# Substitutions in a minibinder against a cyanobacterial DUF4327 protein

A tyrosine on a target helix was the landmark of this site, lying among a cysteine, a leucine and an arginine. The target was a DUF4327 domain-containing protein from Cyanobacteriota, and the binder was a three-helix minibinder of 73 residues. Every structure and binding outcome here came from computation, not from experiment.

Target sequence: MAPSTSTVQYSIEFIKEEARTLVKNGFVGRQQPIYTLCQYIPAREWAVVESELEKYDFLLRDRIVDLMGREDWGND

Starting binder: SLLSEAARWRVIFRIFEQMMAAIERLEREVGRPSPAQQARALEPIVERAARESPEVGEIARRAKRRFVGRKGQ

Structure prediction before any mutation:
Amino acid sequence: MAPSTSTVQYSIEFIKEEARTLVKNGFVGRQQPIYTLCQYIPAREWAVVESELEKYDFLLRDRIVDLMGREDWGND
Amino acid sequence: SLLSEAARWRVIFRIFEQMMAAIERLEREVGRPSPAQQARALEPIVERAARESPEVGEIARRAKRRFVGRKGQ
Repeated sequence: MAPSTSTVQYSIEFIKEEARTLVKNGFVGRQQPIYTLCQYIPAREWAVVESELEKYDFLLRDRIVDLMGREDWGND
Repeated sequence: SLLSEAARWRVIFRIFEQMMAAIERLEREVGRPSPAQQARALEPIVERAARESPEVGEIARRAKRRFVGRKGQ
């Protein structure tokens, strides 16, 4: 009876969704580097987020739009 | 524990900004710098950070690794 759930909270999907929310609310821009997200994540938690980004080969200087994924909602 | 949480955050972000500026400057001078060129351009930032403290140095060393990669461009 000791569930280990902390890693689920910082999955790559969670990080992408946080980035989308921050962009939608105007806190960061799609053209800004991924590292700008650290301003909205506590420093202790940032290490976990950074590790997850590394798993998926995201560099901190890549653009936030690259992390969010291209939004192909336009029916191309 | 050596730095407060708020102080650690400010150090991390400041280092990220310094590294981004250095990479942008290098790109203007070289066009398409190799990962080795990028790593060398960031070395002075890591060295200054290590002179501040071992903790700040480690933060900078980790940041450099996450800024420079084979998939940079």

In the starting model, binder helix 1 lay across target Y35, C38 and A43, while helix 3 met target E54, L60 and R61. Each variant was made from, and compared with, the best design so far, called the reference. All substitutions were in the binder.

## E5D

In simulations of the complex, the E5D variant was predicted to bind about as favorably as the reference, and it was not kept. E5, on helix 1, only grazed target A43 and R44, and D5 grazed A43. Shortening so peripheral an acid probably left little to lose.

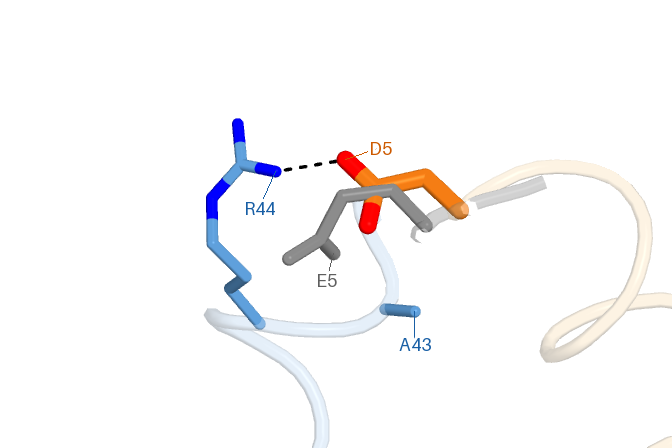
E5D beside target A43 and R44, with the old side chain gray, the new one orange and target residues blue. These views use one predicted model apiece and draw its polar contacts as dashes; only those that persist from model to model count as bonds in the text.

## F16I

With F16I, recognition of the target was predicted to deteriorate sharply. F16, on helix 1, had rested against target Y35, C38 and L60, and the variant could not be placed reliably. A β-branched isoleucine presumably could not cover this patch as a flat ring did.

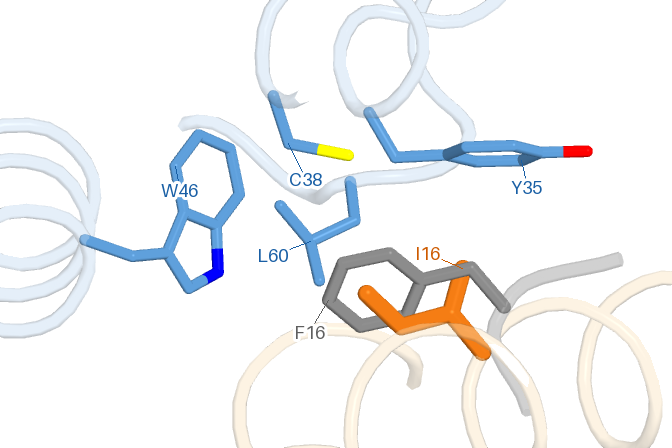
F16I with target Y35, C38, W46 and L60.

## R66K

With R66K in place, the modelled binder roughly matched the reference, which was retained. On helix 3, both residues lay against target E54 and L60 and shared a main-chain hydrogen bond with L60. Lysine gave up a hydrogen bond to the target F58 backbone but formed a salt bridge with E54, and binder I23 reached target R61. Either long cation seemed to serve.

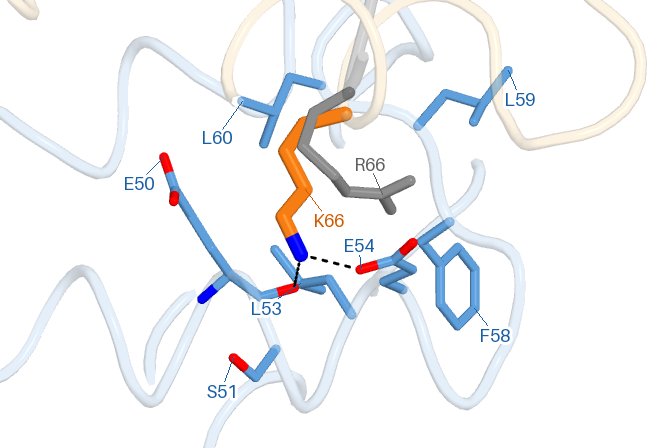
R66K with target E54, F58, L60 and their neighbors.

## K71I

In predicted binding, K71I was a step backward. K71, in the binder's terminal loop, had only brushed target D57, and the variant had no dependable pose. Removing a positive charge near an acid may have mattered, but so faint a contact explained little.

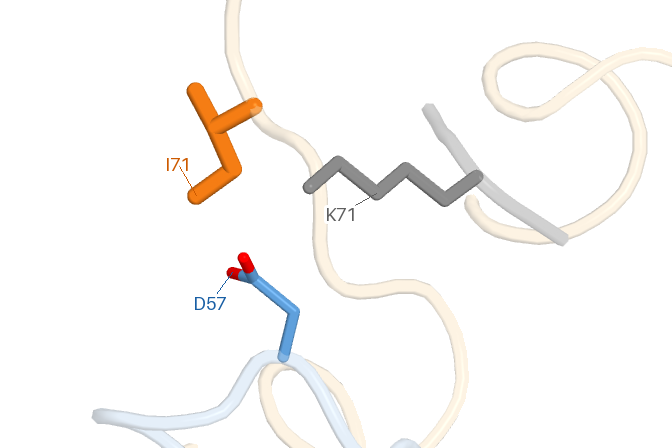
K71I, laid onto the earlier design's pose, near target D57.

## R62E

The R62E variant was predicted to bind less favorably than the reference. R62, on helix 3, had made marginal contact with target E50, and the variant's placement was uncertain. Repulsion between the new glutamate and E50 was a plausible cause.

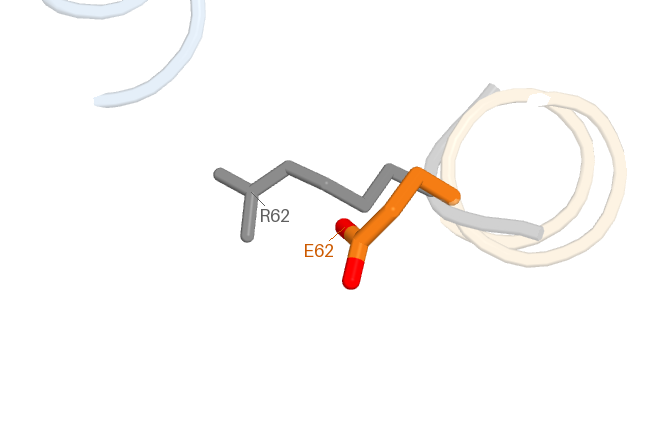
R62E, with no target residue close enough to be drawn.

## F16H

Recognition was expected to weaken with F16H. No trustworthy complex emerged to show what became of the contacts with target Y35, C38 and L60. Histidine kept a ring, but probably one too small and polar for this hydrophobic surface.

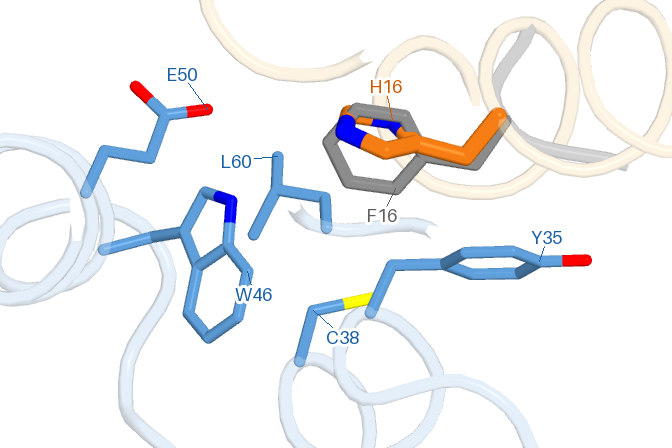
F16H with target Y35, C38, W46, E50 and L60.

## F16A/E17D

Carrying F16A/E17D, the modelled binder underperformed the reference. Both original helix 1 residues had touched target Y35, and the variant found no clear binding mode. Loss of the phenyl ring fitted the earlier results, though the shorter acid could also have contributed.

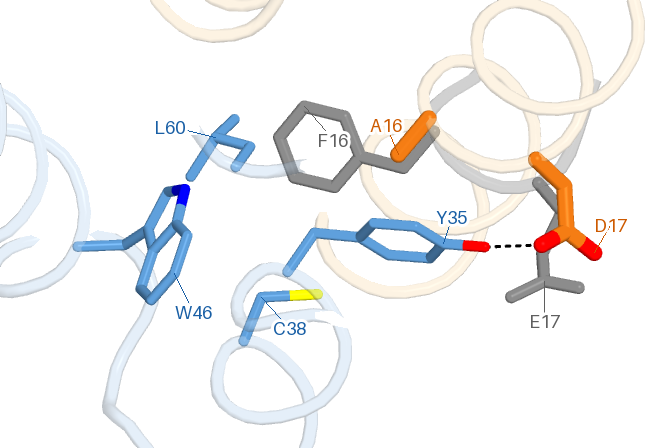
F16A/E17D with target Y35, C38, W46 and L60.

## W9Q

In computed binding, W9Q was a large improvement, and it became the reference. W9, on helix 1, had leaned on target C38 and A43. Q9 instead lay against target Q39 and hydrogen-bonded to the backbone of C38, Q39 and I41. Where a helix gives way to a loop, backbone groups often lack partners, which probably suited an amide better than a bulky indole.

Elsewhere, binder I12 gained contact with target C38 and W46, and binder E5 bonded to the target R44 backbone. Binder M20 lost touch with target P33.

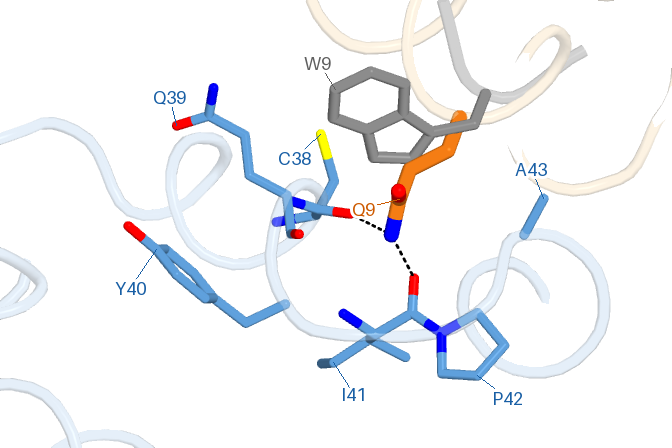
W9Q with the target stretch from C38 to A43.

## Q9N

The Q9N variant was predicted to bind far less favorably than the reference. N9 still hydrogen-bonded to the backbone of target C38 and I41, but exchanged Q39 for A43, and binder E17 lost its hydrogen bond to target Y35. An amide one methylene shorter may have reached the backbone only by shifting helix 1.

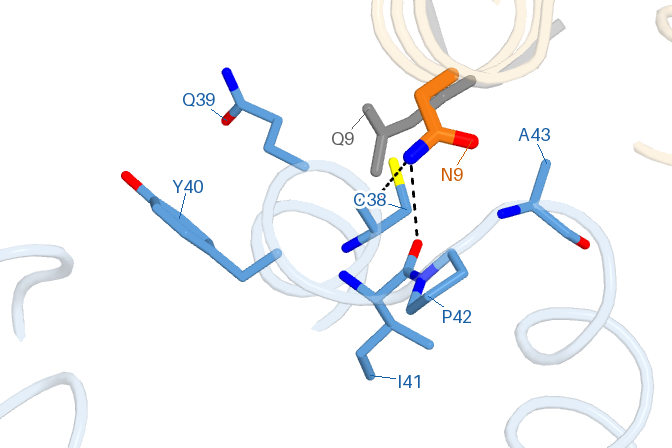
Q9N with the target stretch from C38 to A43.

## G69A

With G69A, recognition was predicted to continue essentially unaltered, so glycine stayed. G69, in the terminal loop, had skimmed target L59, and A69 made no lasting contact. The added methyl apparently had little to do.

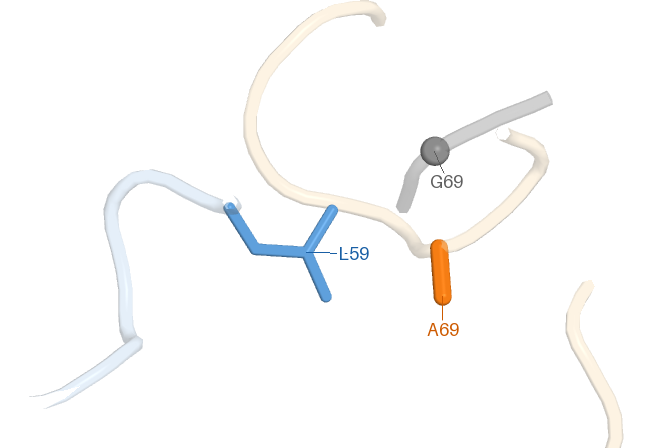
G69A near target L59.

## E5D/F67L

With E5D/F67L in place, the modelled binder outperformed the reference, and both substitutions were carried forward. Like E5, D5 touched target P42 and A43 and hydrogen-bonded to the A43 and R44 backbone, but here it lacked the salt bridge to R44. On helix 3, L67 stayed against target L60 and R61, while losing F67's contact with Y35 and its backbone hydrogen bond to R61.

These losses did not explain the gain. E5D alone had been neutral, but that was before W9Q, so neither substitution could be credited separately.

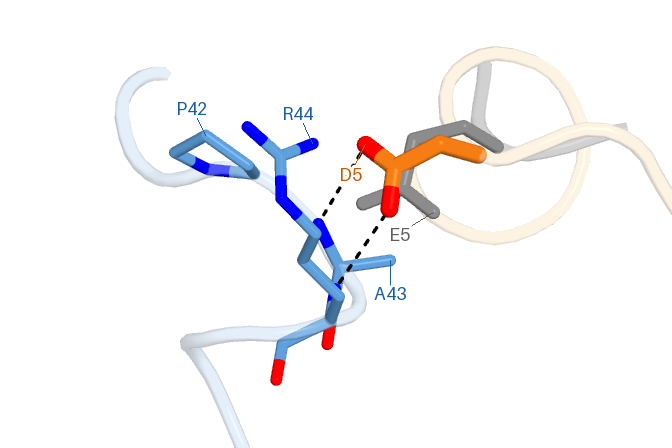
E5D with target P42, A43 and R44.

## Q9L

For predicted binding, Q9L was a long step backward. The variant could not be positioned with confidence. Leucine is close to glutamine in size, but its side chain cannot hydrogen-bond to the backbone of target C38, Q39 and I41, which suggested that those bonds were what made Q9 valuable.

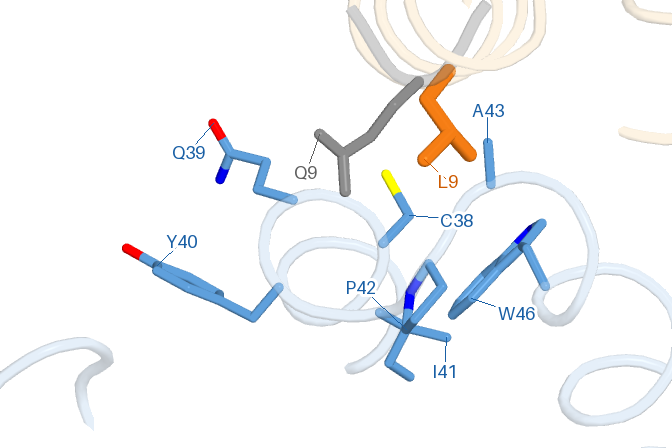
Q9L with target C38 through A43 and W46.

## R66S

The R66S variant was predicted to bind much less favorably than the reference. There, R66 had lain along target E50, E54 and L60, forming salt bridges with both acids. S66 reached only L60, touching it and bonding to its backbone. Helix 1 changed too: D5 lost its packing against target A43, F16 left target L60, and I12 traded target W46 for A43. Since lysine had been tolerated, length and positive charge were likely what serine lacked.

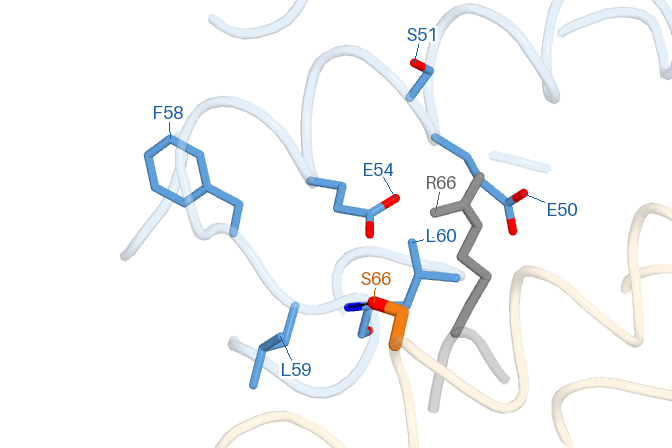
R66S with target E50, E54, L60 and their neighbors.

## G69Y

Recognition was expected to improve with G69Y, which became the reference. G69 had held no stable contact, and Y69 only just met target L59. However, binder R70 gained a hydrogen bond to the target D57 backbone and a salt bridge with D62. Binder R66 bonded to the target F58 backbone, while losing its packing against E50 and its bridge to E54. The benefit may have been indirect, with tyrosine favoring a different conformation of the loop.

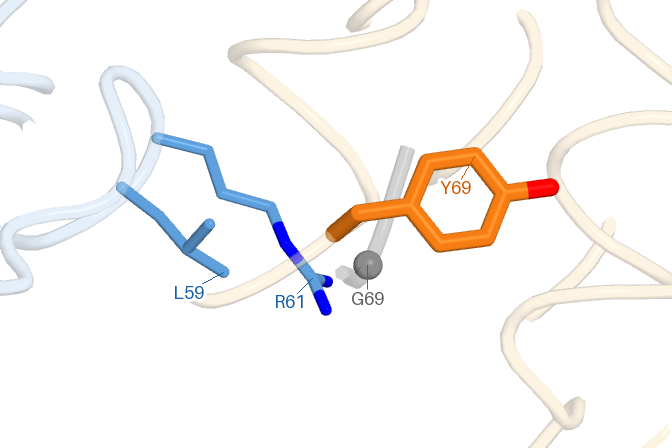
G69Y near target L59 and R61.

## F13R/K71L

With F13R/K71L, the modelled binder fell far short of the reference, and no credible pose was found. F13, on helix 1, had covered target Y35, T36, C38 and Q39. K71 had hydrogen-bonded to the target K55 backbone and, through its own backbone, to D57. Burying a charge, losing the lysine, or both could have been responsible.

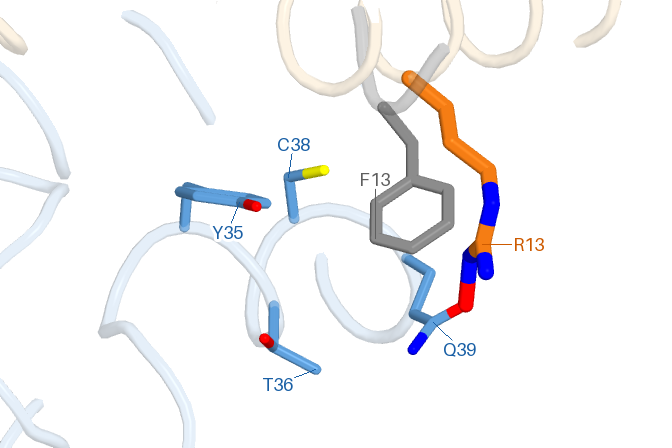
F13R with target Y35, T36, C38 and Q39.

## F16W/R70H

In terms of modelled binding, F16W/R70H was a major setback. W16 kept F16's contacts with target Y35 and L60 but lost C38 and W46. H70 touched only target L59, without R70's links to D57 and D62. Binder Q38, R62 and R65 also lost interactions with target R61, E50 and E54 respectively, although binder R66 gained salt bridges to both acids. An oversized ring and a lost charge were both plausible causes, and they could not be separated.

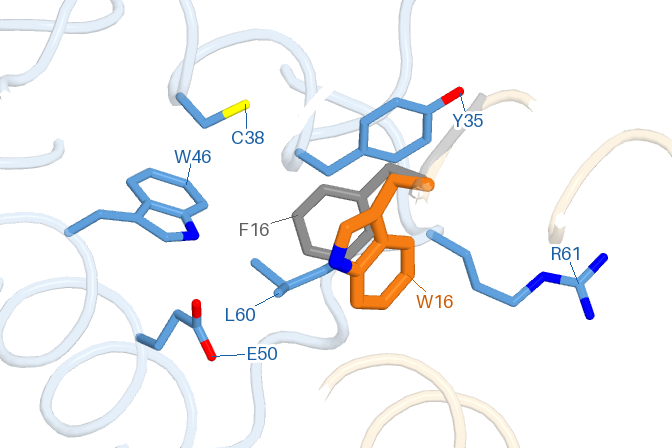
F16W with target Y35, C38, W46, L60 and their neighbors.

## The final design

The best design carried E5D/W9Q/F67L/G69Y. It was predicted to bind far better than the start, with a confidently modelled interface.

Final binder: SLLSDAARQRVIFRIFEQMMAAIERLEREVGRPSPAQQARALEPIVERAARESPEVGEIARRAKRRLVYRKGQ

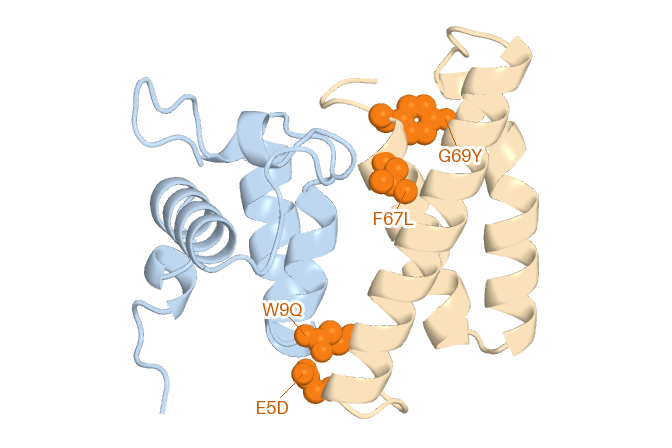
The final complex, with the target pale blue, the binder pale orange and the side chains that differ from the start as orange spheres.

## What the target wanted from a binder

The predictions favored a hydrophobic center, with binder I12, F13, F16, M20 and L67 covering the surface around target Y35, C38, W46 and L60. Phenylalanine suited position 16, where every variant that replaced it fared worse. Beside this center, they favored glutamine at position 9, long and polar enough to bond to the target backbone at C38, Q39 and I41, over tryptophan, asparagine or leucine.

Around the rim, the favored design matched charges. Binder D5 and E27 paired with target R44 and R61, while binder R62, R65, R66, R70 and K71 faced the acidic side formed by target E50, E54, D57 and D62. Position 66 accepted arginine or lysine, and tyrosine was preferred at 69 despite scant contact. The predictions argued against a short side chain at 66, an acid at 62 or isoleucine at 71, and, from paired substitutions only, against arginine at 13 or histidine at 70.